The starting design was a nanobody directed at a bacterial response regulator.

Target sequence: MTEKVKILLVEDEAITAMMLESELQDMGYQVYNPIATGEAAVKAGKKYRFDVVLMDIRLAGKMNGIEAAKKILSYYQVPIIFMTGYSEHHIKVQAQALGAAAYLVKPIDSTEIKLIIDGLFGEK

Starting nanobody: QVQLQESGGGLVQAGGSLRLSCVASGRTEGIEHYVWFRQAPGKERKFVAAIDSRKILYAESVKGRFTISRDNAKNTVHLQMNSLKPEDTAVYYCHSFDEDTGEQYWGKGTQVTVSS

Predicted complex (target, then binder):
Amino acid sequence: MTEKVKILLVEDEAITAMMLESELQDMGYQVYNPIATGEAAVKAGKKYRFDVVLMDIRLAGKMNGIEAAKKILSYYQVPIIFMTGYSEHHIKVQAQALGAAAYLVKPIDSTEIKLIIDGLFGEK
Amino acid sequence: QVQLQESGGGLVQAGGSLRLSCVASGRTEGIEHYVWFRQAPGKERKFVAAIDSRKILYAESVKGRFTISRDNAKNTVHLQMNSLKPEDTAVYYCHSFDEDTGEQYWGKGTQVTVSS
């Protein structure tokens, strides 16, 4: 069975989202249409099941990525990889408290994302 | 409502250079970013480079060889392609979308062919 890992990509910067979507698809992942707001991410997470969530902490709209992650996790358990423009101790602690699979500082290297996902699903 | 037109493609030998241009026309006030994609025969479109008011991004395969720049006064974006390789052979597309409405804008593409 060769079902692709399904990724929810939540990123409000258009060119970053397009770059990540393209590179992750090229690596063989299924990427749901990129989402720019926490509210839309929660809606997608309620409606569908994803294998991993890539979540920018700062998002368009009123809901940030930490808040969106909490709501998604209330529906089912899913690995969350947070992405941020810079590391803030307070935010890193919140991500850790949610059990984040990783906490990445931009600029994001899609190869690094692949290594994390491979580790989650038994790829060496 | 927005039209994107690429130019500058052609045939070049490996190691050579080309400069692509993309001119935006129409209601360009809402254009906040430009993206170059490329599509080799039988393959899917792949991200090449992008620019907005804050940053420039490159695909790993083109870093150090390609440079994106823009001239906002002329609604034009350029892709300077140096040290070209046969693997760079593709149709290059200029792309943007309106971040408020989601409306997608694609150029018709310009062919780049790099011979060995």

Residues are numbered sequentially along each chain, not by an antibody scheme. All structures and binding changes described here were computed, and none was measured experimentally.

The nanobody sat against a largely helical surface of the target. Its H33 (CDR1) and A50, D52, K55 and L57 (CDR2) surrounded target I15, with L57 also reaching target T16 and M19. Binder V35 and F97 lay against target M18, and F97 and E99 against target A14. Framework F47 contacted target M19 and made a backbone hydrogen bond with target S22. Salt bridges flanked this nonpolar patch, from binder K55 to target E13 and from binder K46 to target D26.

The first mutant, A59K+G102K, was predicted to boost binding and became the best design so far. In CDR2, A59 had only grazed target E23, whereas K59 hydrogen-bonded to target S22 and formed a salt bridge with target D26. Position 102, in CDR3, made no stable contact before or after. Binder F37 and F47 gained packing on target M18, and binder E60 gained a backbone hydrogen bond with target E23, while F47 lost its bond to target S22 and F97 left target A14 and M18. A lysine at this acidic edge plausibly explained the gain, although the substitutions were not separated.

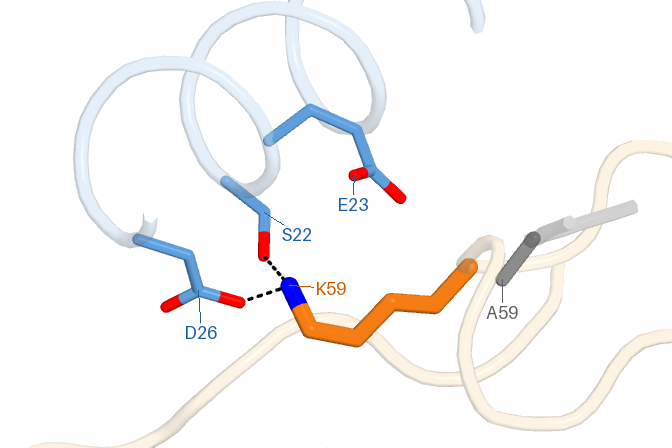
A59K is shown with target S22, E23 and D26, with the old side chain in gray, the new one in orange and target residues in blue. Only one of the repeated predictions is pictured each time, with dashes for its possible hydrogen bonds; a bond that most other predictions lack is treated as absent in the text.

K55I was predicted to diminish binding and was dropped. Isoleucine still packed on target I15 but lost the salt bridge to target E13, and binder D52 now lay close to that like-charged glutamate. Binder K59 also lost its hydrogen bond to target S22, while F47 regained one. Position 55 appeared to need a polar partner for target E13.

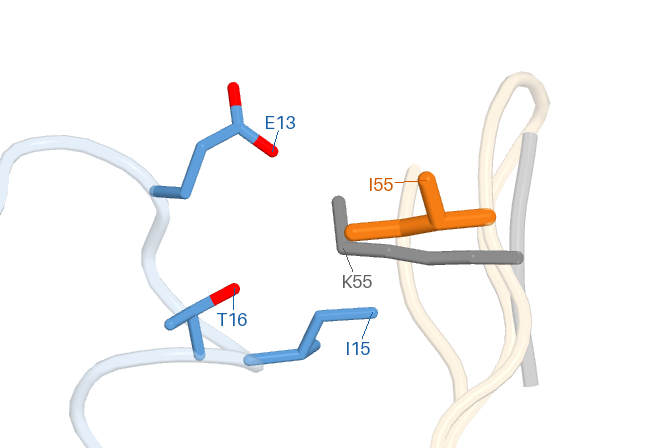
K55I is shown with target E13, I15 and T16.

A predicted boost in binding followed L57V, which was carried forward. Valine kept the leucine's contacts with target I15 and M19 but no longer reached target T16. Binder K55 gained packing on target E13, and binder F37 lost it on target M18. The shorter side chain may have let CDR2 settle more snugly against the helix.

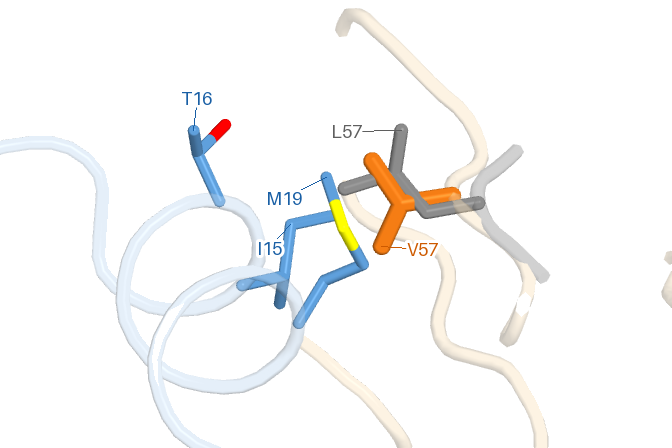
L57V is shown with target I15, T16 and M19.

I51V left predicted binding essentially unchanged and was not retained. Both side chains only brushed target I15, so this CDR2 position probably contributed little directly.

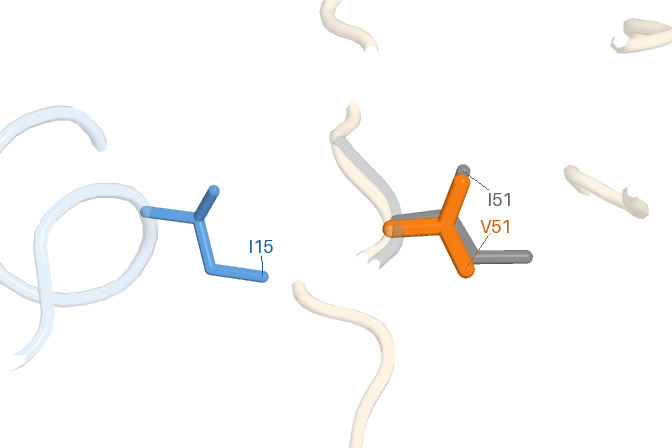
I51V is shown with target I15.

H33I+Y58R was predicted to diminish binding sharply, and no reliable complex was obtained. In the best design so far, H33 rested on target I15 and M18, while Y58 in CDR2 only skimmed target M19. Losing the flat ring at 33 may have spoiled the packing, but an effect of the new charge at 58 could not be excluded.

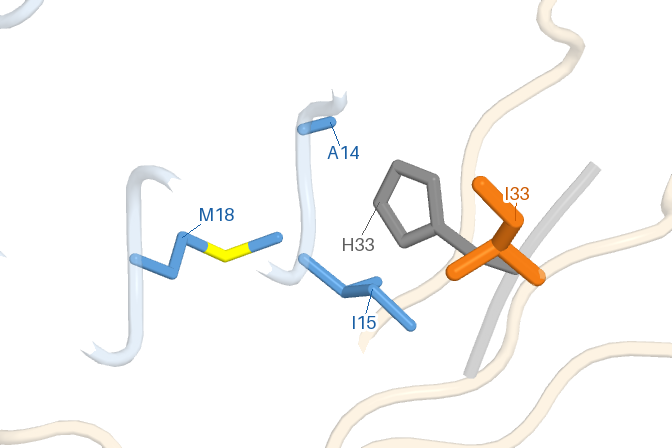
H33I is shown with target A14, I15 and M18.

For V57M+K59Y, too, predicted binding fell steeply and the placement became uncertain. Methionine lengthened the side chain facing target I15 and M19. Tyrosine replaced a lysine that hydrogen-bonded to target S22, packed on target E23 and paired with target D26. Crowding, loss of charge or both could have been responsible.

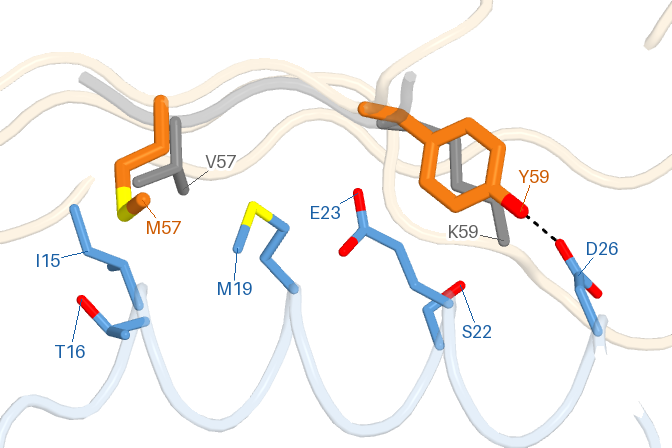
V57M+K59Y is shown with target I15, T16, M19, S22, E23 and D26.

Y58F had no appreciable effect on predicted binding and was set aside. Either ring made only marginal contact with target M19, and the hydroxyl appeared dispensable.

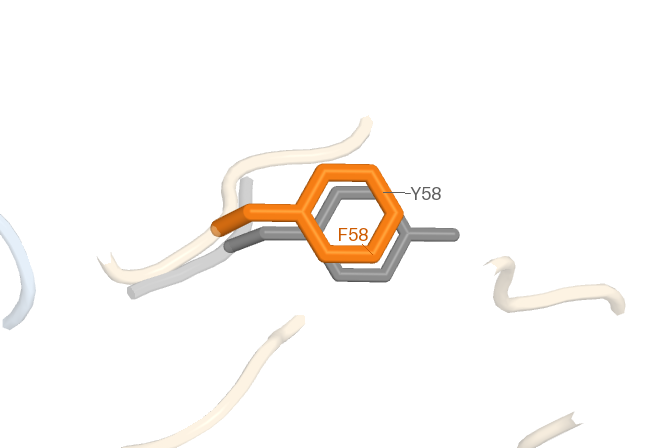
Y58F is shown, with no target residue near enough to be drawn.

On its own, V57F was predicted to diminish binding greatly, leaving no dependable binding mode. Valine had fitted against target I15 and M19. Phenylalanine is also hydrophobic, so its bulk was the likely problem.

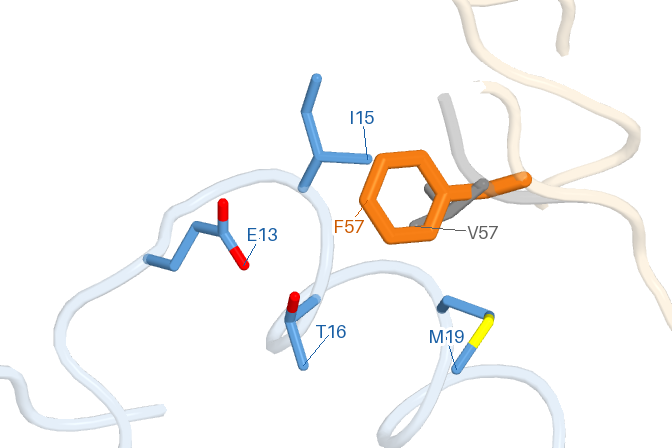
V57F is shown with target E13, I15, T16 and M19.

Predicted binding stayed about level with R54H, which was not adopted. In the best design so far, R54 in CDR2 formed a salt bridge with target E13, whereas histidine made no lasting contact. That bridge seemed expendable, perhaps because binder K55 already paired with the same glutamate.

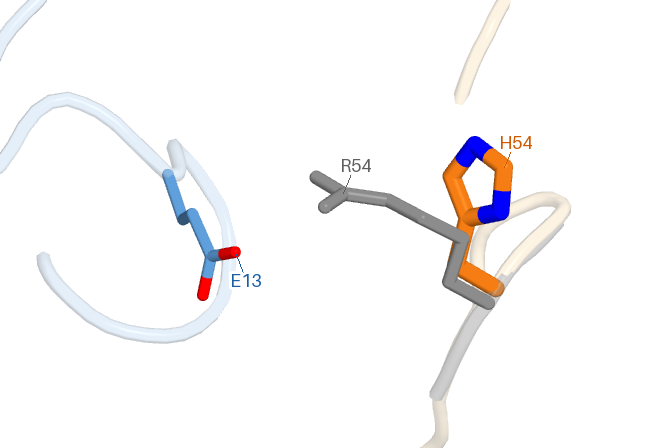
R54H is shown with target E13.

V35L+V57Y was predicted to diminish binding severely, and the nanobody could not be placed with confidence. Both substitutions enlarged a valine in the nonpolar core, V35 (CDR1) against target M18 and V57 against target I15 and M19. Given the V57F result, tyrosine could have accounted for the loss, leaving the effect of V35L unknown.

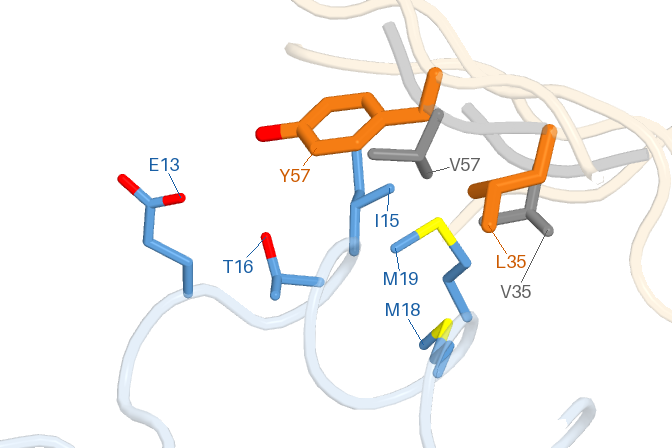
V35L+V57Y is shown with target E13, I15, T16, M18 and M19.

D52W also caused a large predicted loss of binding, with no trustworthy complex. The short aspartate had packed on target I15, and there was probably no room for an indole ring in its place.

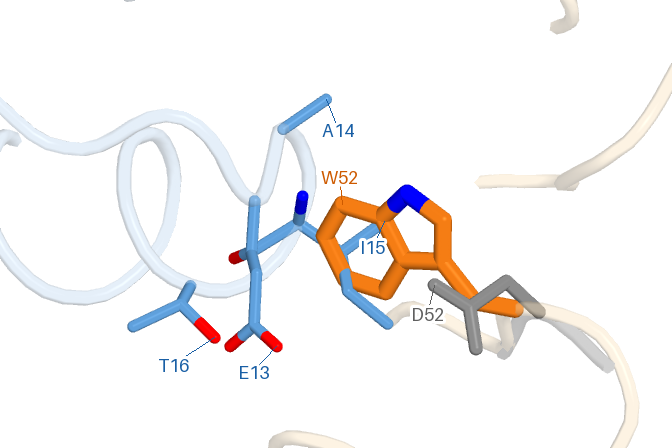
D52W, overlaid on the earlier design's pose, is shown with target E13, A14, I15 and T16.

The charge-preserving pair D52E+E99D was predicted to diminish binding and was discarded. E52 still packed on target I15, while shortening CDR3 residue 99 removed a faint contact with target A14. These small differences did not clearly explain the decline or assign it to either substitution.

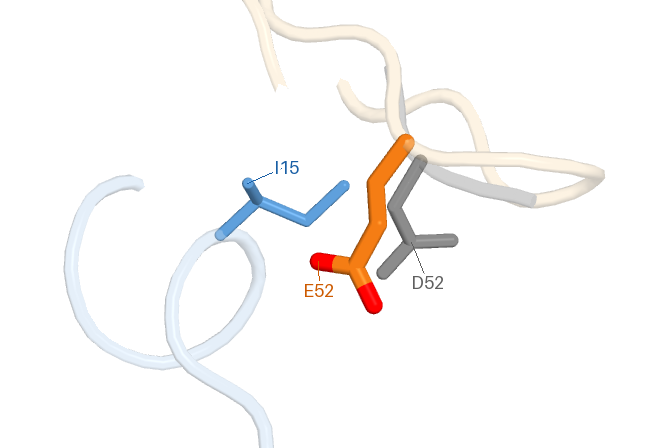
D52E is shown with target I15.

K59E was predicted to diminish binding drastically and gave no credible pose. Lysine had hydrogen-bonded to target S22, including its backbone, and engaged target E23 and D26. Glutamate would bring a negative charge to these acidic residues, so repulsion probably compounded the loss of those interactions.

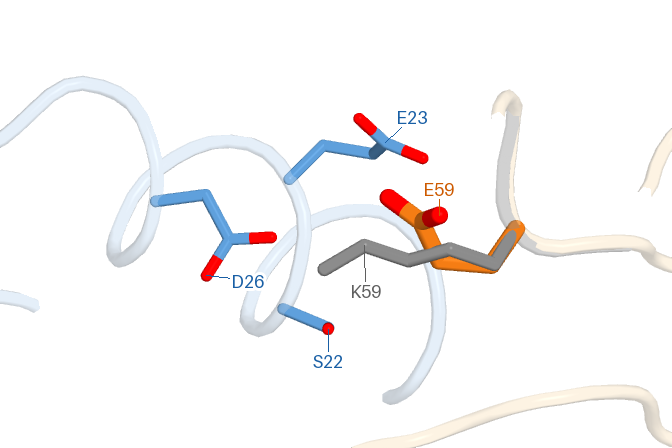
K59E, overlaid on the earlier design's pose, is shown with target S22, E23 and D26.

With R54K+V57I, predicted binding was greatly diminished, although a pose was still obtained. K54 did not keep the salt bridge to target E13, and binder K59 lost its packing on target E23. I57 contacted target I15 and M19 and reached target T16, as the original leucine had. Because R54H had been tolerated, the extra bulk at 57 was the likelier cause, but the contacts did not account for so large a drop.

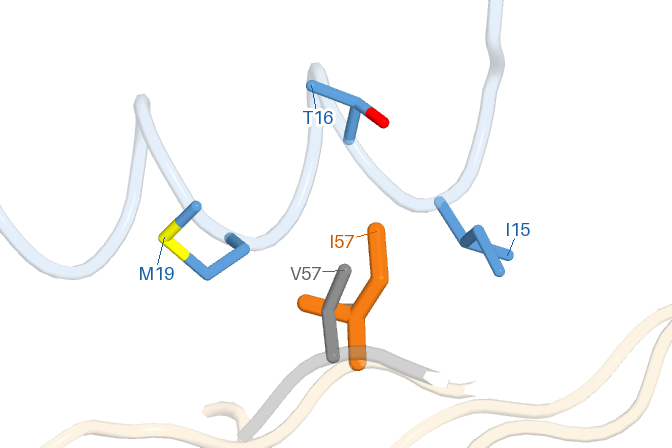
V57I is shown with target I15, T16 and M19.

D52V+V57I was likewise predicted to diminish binding heavily, this time without a reliable placement. Both original residues had packed on target I15, and V57 also on target M19. Adding hydrophobic, branched bulk around target I15 may have disturbed a close fit, though neither substitution was tested alone.

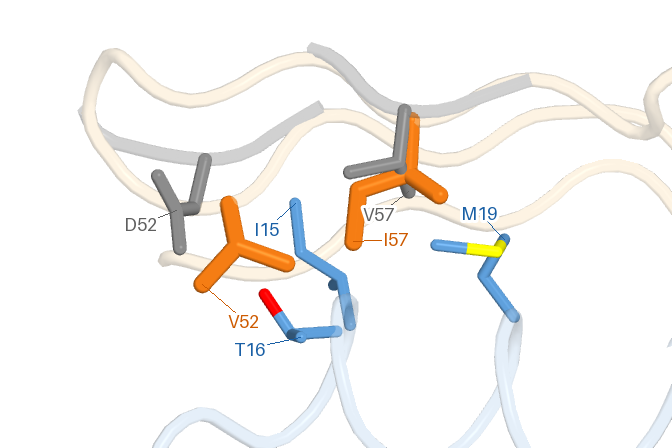
D52V+V57I, overlaid on the earlier design's pose, is shown with target I15, T16 and M19.

I51M+Y58V made little difference to predicted binding and was not kept. Positions 51 and 58 remained on the fringes of target I15 and M19, respectively, and binder K59 lost its hydrogen bond to the backbone of target S22. An aromatic ring at 58 thus appeared unnecessary.

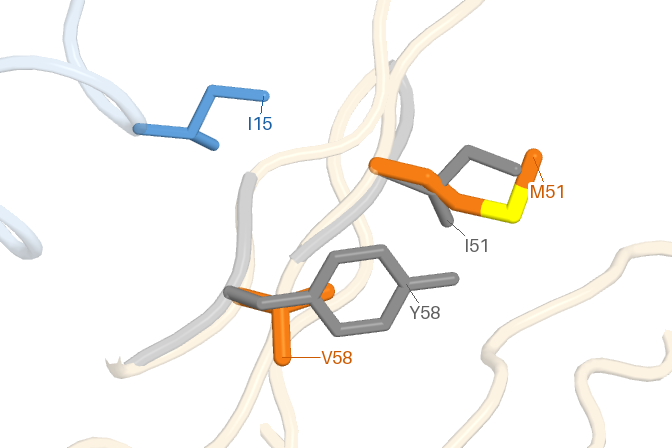
I51M+Y58V is shown with target I15.

A steep predicted fall in binding accompanied H33M+K59E, for which no convincing complex emerged. The pair replaced the ring lying on target I15 and M18 and reversed the charge facing target E23 and D26. Since K59E alone had a similar effect, little could be concluded about methionine at 33.

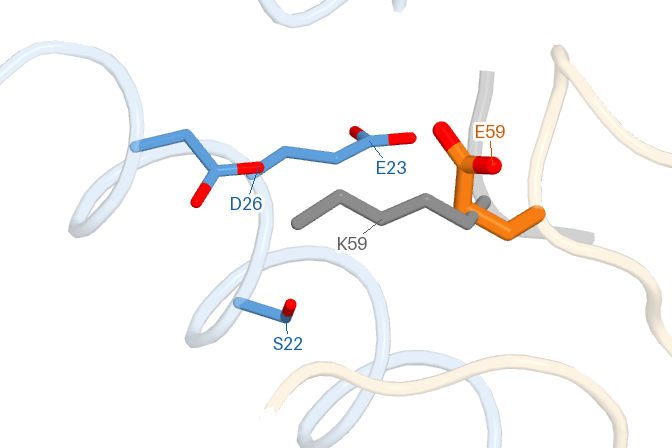
K59E is shown with target S22, E23 and D26.

H33Y+K55Q was predicted to boost binding and became the best design so far. Y33 kept the histidine's packing on target I15 and M18 and extended it to target A14. Q55 stayed against target I15 and exchanged the salt bridge for hydrogen bonds to target E13 and T16. Unlike isoleucine, glutamine still offered target E13 a polar partner, suggesting that a positive charge was not essential here. Either substitution, or both, could have produced the gain.

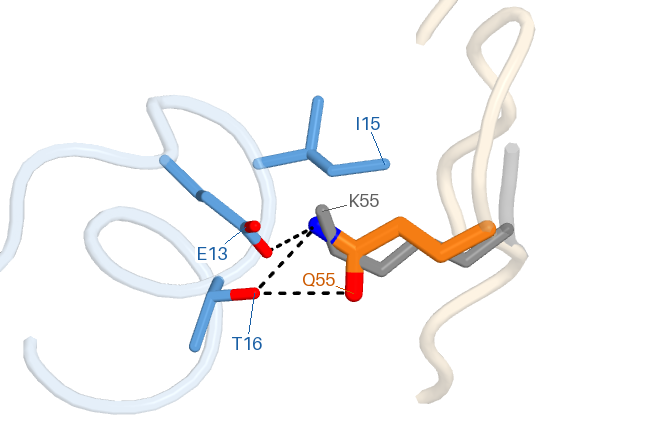
K55Q is shown with target E13, I15 and T16.

This mutant was the best design overall. It carried H33Y+K55Q+L57V+A59K+G102K, had a confidently modelled interface and was predicted to bind far better than the starting nanobody.

Final nanobody: QVQLQESGGGLVQAGGSLRLSCVASGRTEGIEYYVWFRQAPGKERKFVAAIDSRQIVYKESVKGRFTISRDNAKNTVHLQMNSLKPEDTAVYYCHSFDEDTKEQYWGKGTQVTVSS

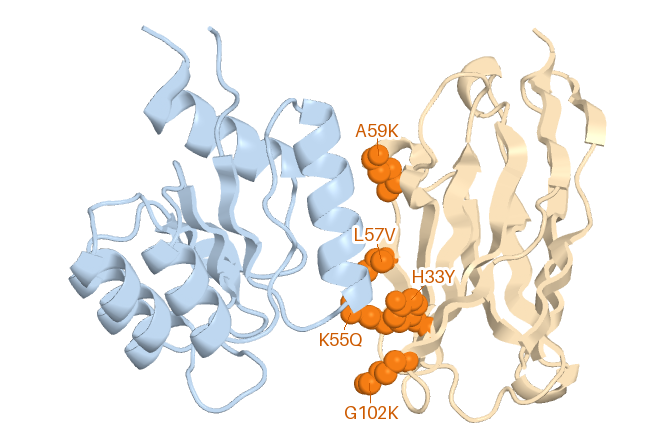
The final complex is shown with the target in pale blue, the binder in pale orange and side chains that differ from the start as orange spheres.

Taken together, the predictions favored a close fit around target I15, M18 and M19, flanked by polar contacts. That core was carried by an aromatic ring at binder position 33, F47, the small A50 and D52, and a compact valine at 57. At one edge, binder position 55 favored a side chain able to hydrogen-bond with target E13, with glutamine also reaching target T16. At the other, K59 and K46 supplied positive charge to target D26, while K59 engaged target S22 and E23 and binder E60 made a backbone hydrogen bond with target E23. Binder positions 51, 54 and 58 tolerated some variation. The predictions argued against side chains larger than valine at 57, a bulky ring at 52, a purely hydrophobic residue at 55 and a negative charge at 59.